Q: The target is a gp53-like domain-containing protein from Phascolarctobacterium.

Target sequence: MFFPFYALCWAVLDLQWGYAGSNGGSVDVTFPISFTKIVYQIQLTNNNSSYENPTYAIKDTKSFSYWCKYGGDKLWLAIGA

Starting minibinder: SPLEMLLAKGAKMIKSEKMFMMLINAFVKIMKREEGKSEDEVVNIFKKYAPDKFTDNIEKKIKKVWKEAN

Predicted complex (target, then binder):
């Protein structure tokens, strides 16, 4: 059984992680809990189904976006405040 | 520290090896960039706070990420 996303808060820092997917193109991923100040790090990788490296950008404290040509399931992780 | 405690809890909750590698990438970069920690300090923090996942391969990964981070 896979959990689609998780959030772990400790004091002022948040660690969030989860899954995303598409059939290709641009995807917006909304954080389960919005960060209030800054996103320090986003990590994004394929969950078993692609040779491509997806590209991503932090949009704001509420979301990030990514693009991939072939789609498939992705794993993401975010740390911020 | 809040970052170290977050590492400890995240390492226990994250079961996927791929997700744990992503956690390493993120935490090492923050520890170097935001807290100014040395390579050895970062390795020791992972050894102390995520001991059940700490292996020789994980140590090598931590060092690689540290060296590549600006």
């Amino acid at each position: 059984m896979f959990f689609p996303f998780y959030a772990l808060c400790w004091a002022v820092l948040d660690l969030q992680w989860g899954y995303a997917g598409s059939n290709g193109g641009s995807v917006d991923v909304t954080f389960p809990i919005s960060f209030t100040k800054i996103v320090y790090q986003i990590q994004l990788t394929n969950n078993n189904s692609s040779y491509e490296n997806p590209t991503y950008a932090i949009k704001d404290t509420k979301s990030f976006s990514y693009w991939c040509k072939y789609g498939g399931d992705k794993l993401w992780l975010a740390i911020g405040a | 520290s809040p970052l170290e405690m977050l590492l400890a809890k995240g390492a226990k909750m994250i079961k996927s090896e791929k997700m744990f590698m992503m956690l390493i990438n993120a935490f090492v970069k923050i520890m170097k960039r935001e807290e100014g920690k040395s390579e050895d300090e970062v390795v020791n923090i992972f050894k102390k706070y995520a001991p059940d996942k700490f292996t020789d391969n994980i140590e090598k990964k931590i060092k690689k990420v540290w060296k590549e981070a600006n």

A: All the structures and binding outcomes here are computational predictions, and none has been measured.

Q: What does the first round, P2->M + M19->Y in the binder, do?

A: It is expected to reduce affinity greatly, so the starting design stays as the parent sequence, the one each new round builds on. Binder P2, in helix 1, rests against target W10 and A11, while M19, in helix 2, lies against target W17, L75 and L77. The variant has no reliable bound structure. A rigid, polar-tipped tyrosine may suit that hydrophobic patch less than flexible methionine, though either mutation could be responsible.

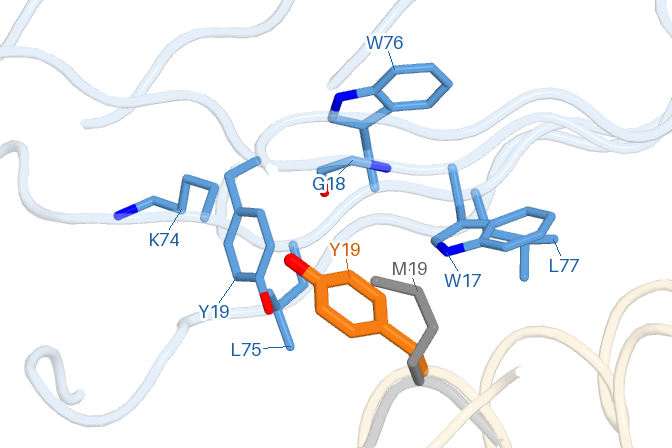
M19->Y near target W17, L75 and L77, with the old side chain gray, the new one orange and target residues blue. Only one of the repeated predictions is pictured each time, with dashes for its possible hydrogen bonds; the discussion ignores those that don't recur across predictions.

Q: What about M13->V + N25->A?

A: That is a predicted gain, and both mutations enter the parent sequence. In helix 1, valine keeps methionine's contact with target W17. In helix 2, alanine still touches target Q43 but gives up asparagine's hydrogen bond to it. Such a bond may barely repay the cost of displacing water, although the two mutations' effects cannot be separated.

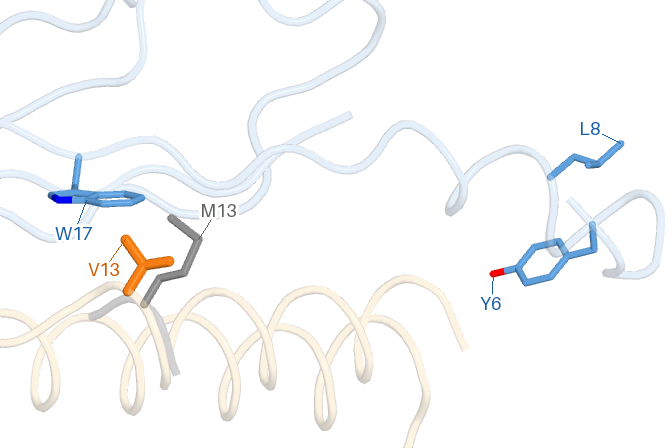
M13->V beside target Y6, L8 and W17.

Q: How does G10->A + M22->L fare?

A: It outperforms the parent sequence in silico and replaces it. Binder L22 keeps methionine's contacts with target Q43, T45, L75, W76 and L77, dropping L44. Binder A10 grazes target L8 as well as the L15 that glycine brushes. Elsewhere, binder F27 gains target L15, while binder K18 and A26 lose target T45 and I79, respectively. Alanine may steady helix 1, and leucine may cover its patch with less flexibility to give up.

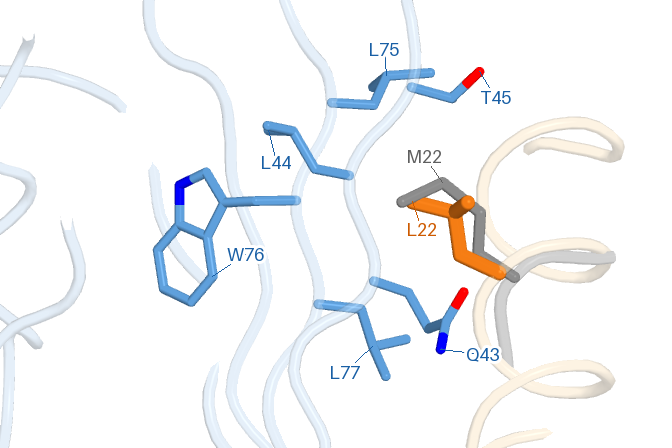
M22->L among target Q43, T45, L75, W76 and L77.

Q: And P2->V + L23->S?

A: The predicted loss is large, and neither is kept. Binder P2 now sits against target A11 and L13, and binder L23 only skims target L15 and L77. The variant cannot be placed with confidence. Serine might weaken hydrophobic packing within the binder, or proline might be useful at the start of helix 1.

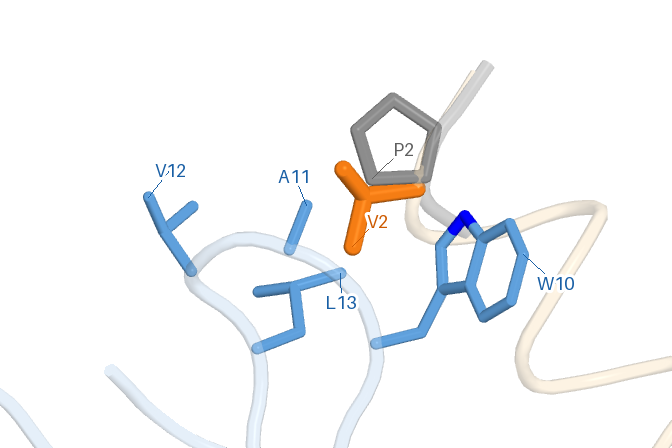
P2->V near target W10, A11 and L13.

Q: What happens with P2->V + K18->T?

A: This pair is predicted to be very harmful and is dropped. Binder K18 hydrogen-bonds to the backbone of target N47 and leans on target L75. Threonine is probably too short to do both, but there is no dependable complex to inspect. P2->V, shared with the previous round, could also explain the result.

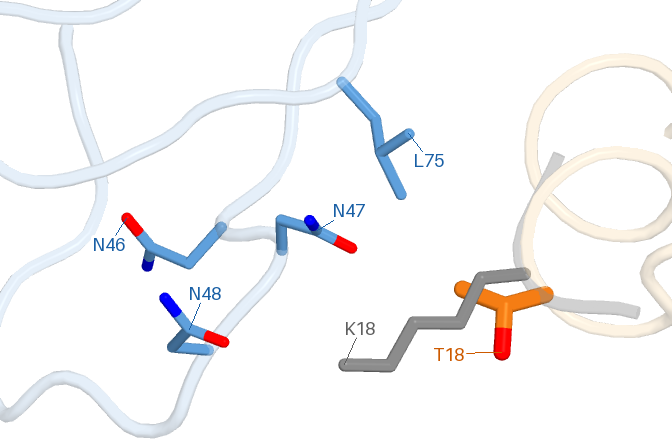
K18->T beside target N46, N47, N48 and L75.

Q: What does M5->Y + L22->R do?

A: It underperforms badly in silico, leaving the parent sequence unchanged. Binder M5 touches target W10, and L22 spans the target strands carrying Q43, T45 and L75 to L77. The new contacts are uncertain, but burying arginine's charge against that largely nonpolar surface would plausibly be costly.

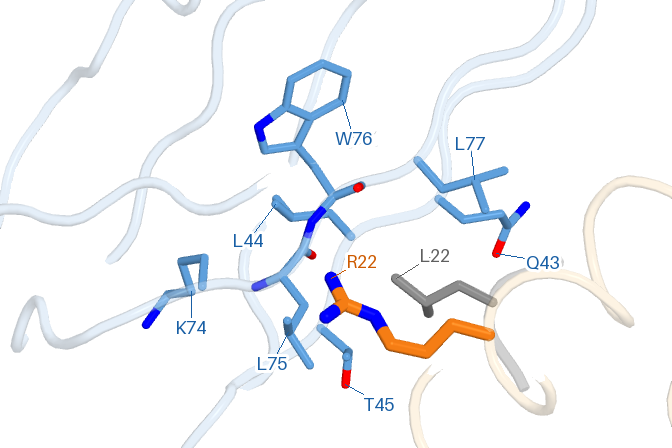
L22->R among target Q43, T45, L75 and L77.

Q: How about L6->I + A26->V?

A: Affinity is expected to fall sharply, so both are discarded. Binder L6 nestles among target L8, W10, L13 and L15, and binder A26 meets target Q41. No convincing binding mode emerges for the variant. Both replacements branch next to the backbone, which may strain the helices or fit these surfaces poorly.

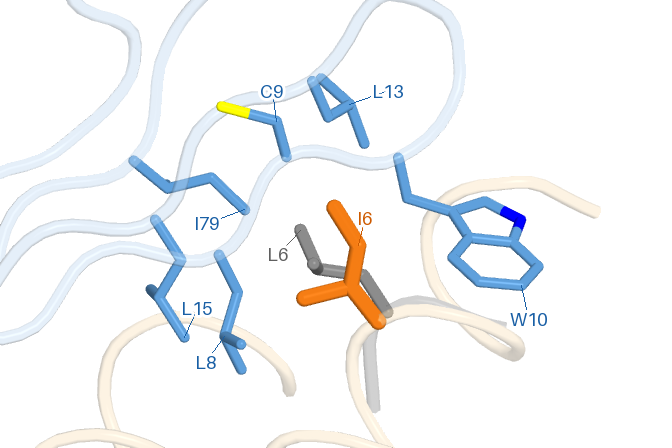
L6->I among target L8, W10, L13 and L15.

Q: What comes of M19->L + L22->M?

A: A large predicted loss, and the parent sequence stands. Binder M19 and L22 share target L75 and L77, with M19 also reaching target W17. The variant's placement is unresolved. Since earlier designs form a modelled complex with M22, suspicion falls on L19, whose branched shape may not follow the surface as methionine does.

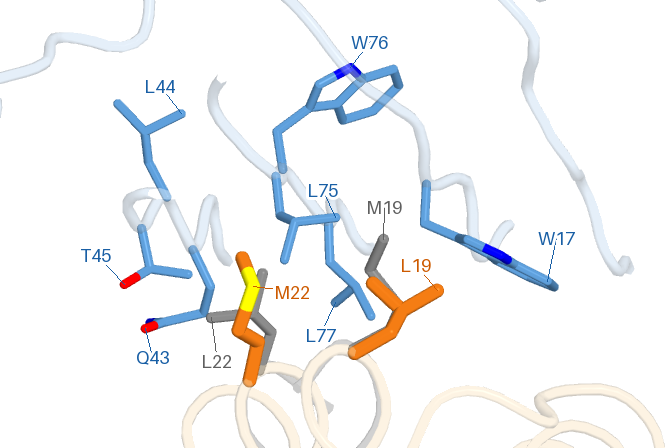
M19->L + L22->M near target W17, Q43, L75 and L77.

Q: And L6->Y + A26->S?

A: They are expected to reduce affinity greatly and are not retained. With no trustworthy structure, the reasons are inferred. Tyrosine may be too bulky for the site binder L6 fills between target L8, W10, L13 and L15, and serine, opposite target Q41, favors a helix less than alanine does.

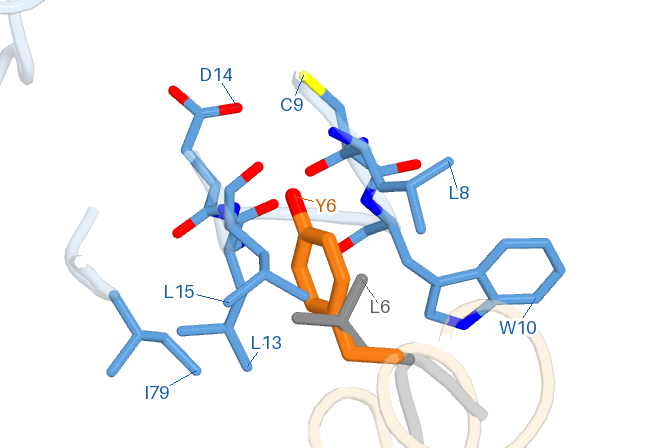
L6->Y among target L8, W10, L13 and L15.

Q: What about L6->I + A26->T?

A: This also falls far behind in silico and is set aside. The contacts of binder L6 around target W10, and of binder A26 with target Q41, give way to an uncertain arrangement. Threonine is shaped much like valine, so the result may again reflect branching near the backbone at either position.

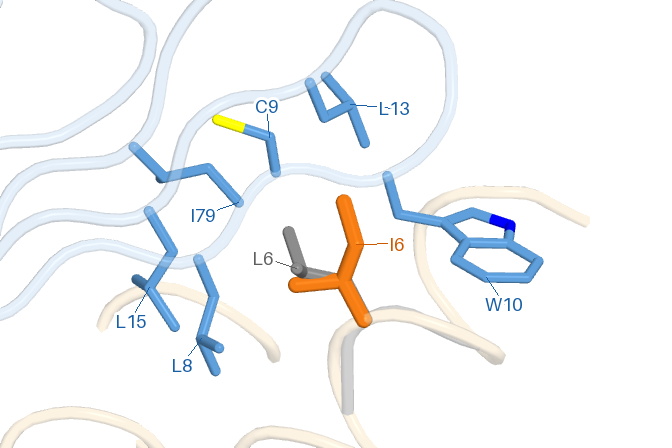
L6->I near target L8, W10, L13 and L15.

Q: How does M5->A + L6->I do?

A: It is predicted to be severely harmful, and the parent sequence holds. Binder M5 and L6 both touch target W10, and alanine would cover less of that ring, though the variant has no clear placement. Every pairing of L6->I so far fares badly, which suggests that leucine's shape matters as well as its hydrophobicity.

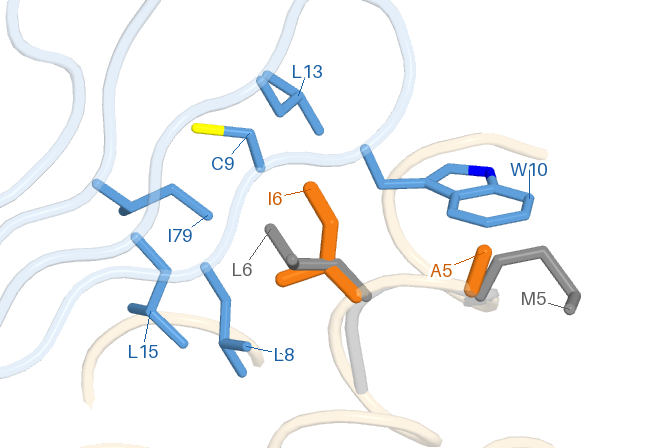
M5->A + L6->I beside target L8, W10, L13 and L15.

Q: What is the outcome of A10->V + I14->V?

A: It brings a steep predicted loss, so neither carries forward. Binder A10 lightly brushes target L8 and L15, while I14, in the loop after helix 1, contacts target W17. The new contacts cannot be read reliably. Valine may crowd the first position or fall short at the second.

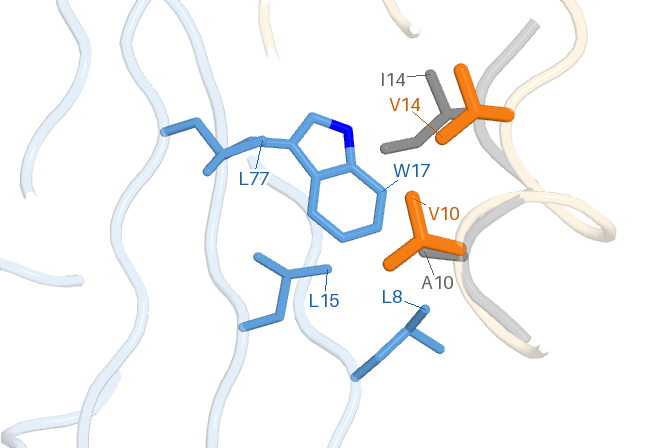
A10->V + I14->V near target L8, L15 and W17.

Q: And L22->M + A25->N, which restores two starting residues?

A: The pair underperforms in silico, so L22 and A25 stay. Binder M22 regains target L44, N25 again hydrogen-bonds to target Q43, and K18 recovers target T45. These added contacts do not explain the result, and they show that touching more of the target need not raise predicted affinity.

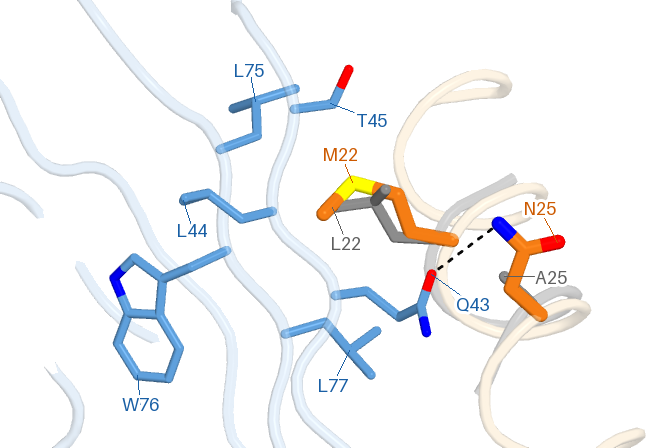
L22->M + A25->N beside target Q43, L44, T45 and L77.

Q: What does L22->A + A26->Q give?

A: A major predicted loss, and it is rejected. Alanine would remove most of the side chain that binder L22 lays across target Q43, T45 and L75 to L77, while glutamine adds bulk opposite target Q41. A gap next to a crowded spot is a plausible cause, but the modelled complex is too uncertain to confirm it.

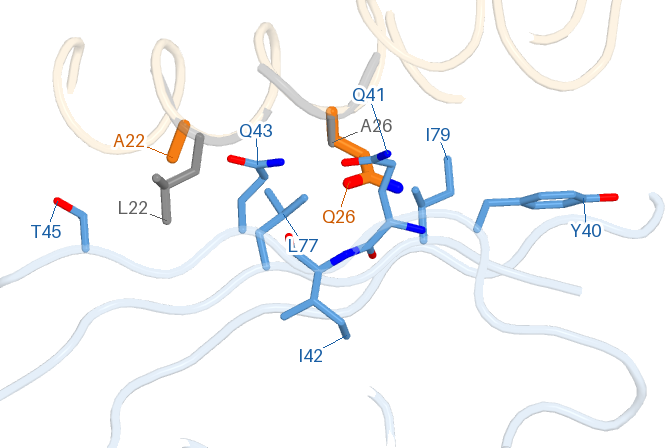
L22->A + A26->Q near target Q41, Q43, T45 and L77.

Q: How about P2->M + M19->E?

A: Much weaker binding is expected, and the parent sequence remains. The contacts at stake are binder P2 with target A11 and L13, and binder M19 with target W17, L75 and L77. The variant finds no convincing position. Glutamate's charge probably suits that hydrophobic patch poorly, although P2->M is a suspect here as in the first round.

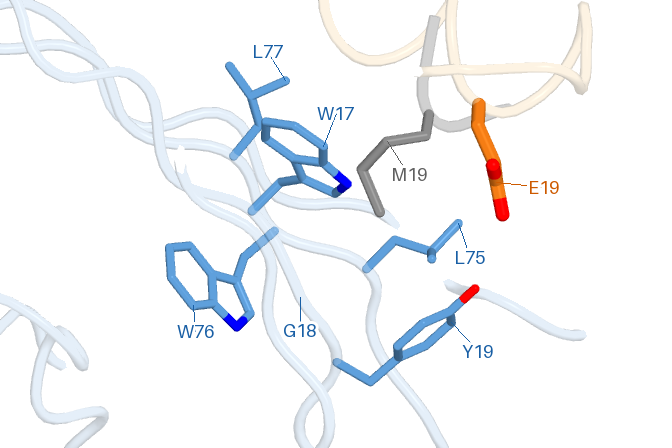
M19->E beside target W17, L75 and L77.

Q: What happens with A26->M + F27->W?

A: It underperforms by a wide margin in silico and is not adopted. Binder A26 faces target Q41, and F27 lies on target L15 and I79. Enlarging both neighbors may push helix 2 away from the target's strands, though no reliable structure shows where they end up.

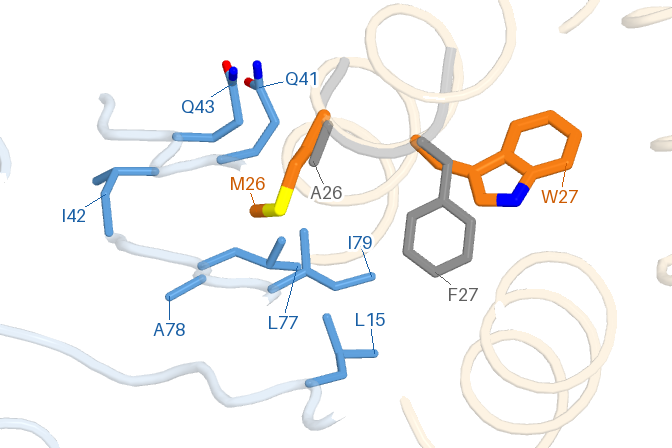
A26->M + F27->W near target L15, Q41 and I79.

Q: And K9->Q + V13->A?

A: Together they are predicted to be very harmful, so both are dropped. Binder K9 lies along target W10, and V13 touches target L8 and W17. Their replacements cannot be located confidently. Both are shorter, so the target's tryptophans may lose nonpolar cover.

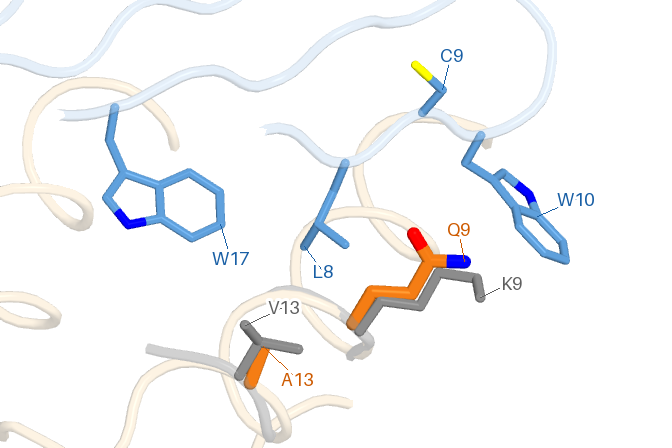
K9->Q + V13->A beside target L8, W10 and W17.

Q: What about I30->V + F54->Y?

A: This is expected to enhance affinity and becomes the parent sequence. Binder I30 touches target Y40, Q41 and I79, whereas V30 keeps only Q41. Binder V13 also loses target L8, and A26 loses target Q41. Position 54, in a binder loop, has no consistent target contact before or after. The contacts do not account for the gain, which might come from how the binder itself folds.

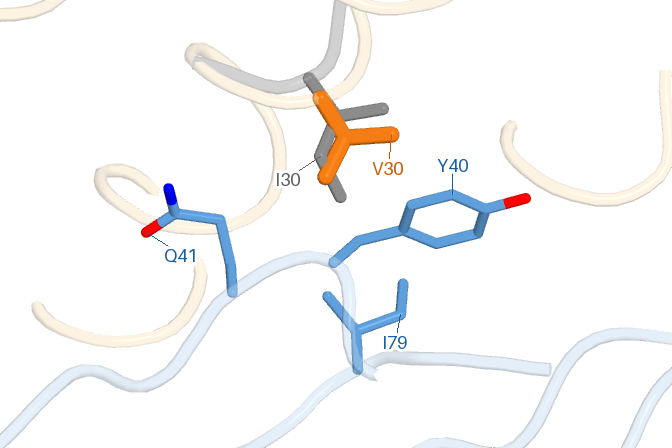
I30->V near target Y40, Q41 and I79.

Q: How does M19->I + F27->I fare?

A: It is a predicted loss, and the parent sequence is kept. Binder I19 holds target W17 and L75 but loses L77. Binder I27 only grazes target I79, where phenylalanine rests on both L15 and I79. Binder L23 and A26 pick up target L15 and I79, respectively, apparently without making up for the shorter reach of the two isoleucines.

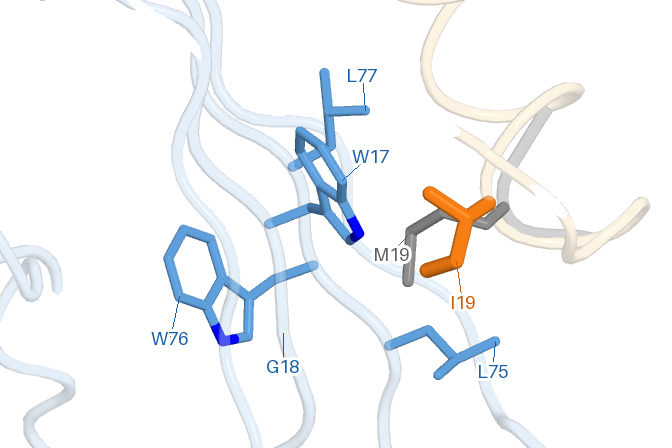
M19->I beside target W17, L75 and L77.

Q: Which design comes out best overall?

A: The one carrying G10->A + M13->V + M22->L + N25->A + I30->V + F54->Y. It far outperforms the starting design in silico, and its interface is predicted with confidence.

Final sequence: SPLEMLLAKAAKVIKSEKMFMLLIAAFVKVMKREEGKSEDEVVNIFKKYAPDKYTDNIEKKIKKVWKEAN

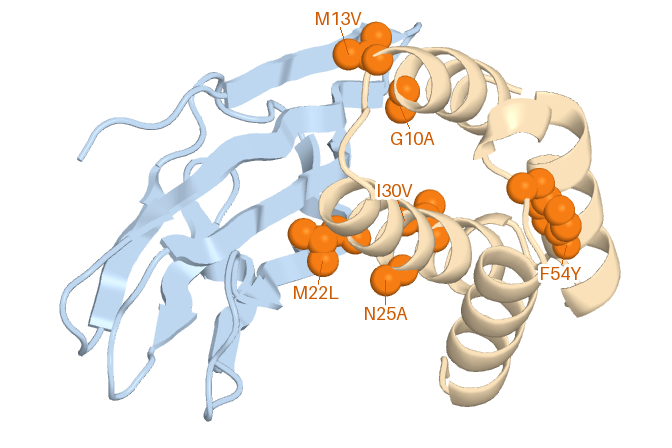
The final complex, with the target pale blue, the binder pale orange and side chains that differ from the start as orange spheres.

Q: What does this target want from a binder?

A: The predictions favor closely fitted hydrophobic side chains laid across its strands, though paired mutations make each single preference an inference. On binder helix 1, that means leucine at 6 among target L8, W10, L13 and L15, with proline at 2 and the long M5 and K9 against target W10. Binder V13 and I14 cover target W17.

On helix 2, they favor flexible methionine at 19 for target W17, L75 and L77, leucine at 22 between target Q43 and L77, and phenylalanine at 27 for target L15 and I79. Binder K18 adds a hydrogen bond to the target's backbone. The best design also has alanine at 10, 25 and 26, and V30 paired with Y54.

The predictions argue against charge at binder positions 19 and 22, isoleucine or tyrosine at 6, larger residues at 26, and trimming the side chains on the target's tryptophans down to alanine. They give no support to adding contacts or a hydrogen bond to target Q43 for their own sake.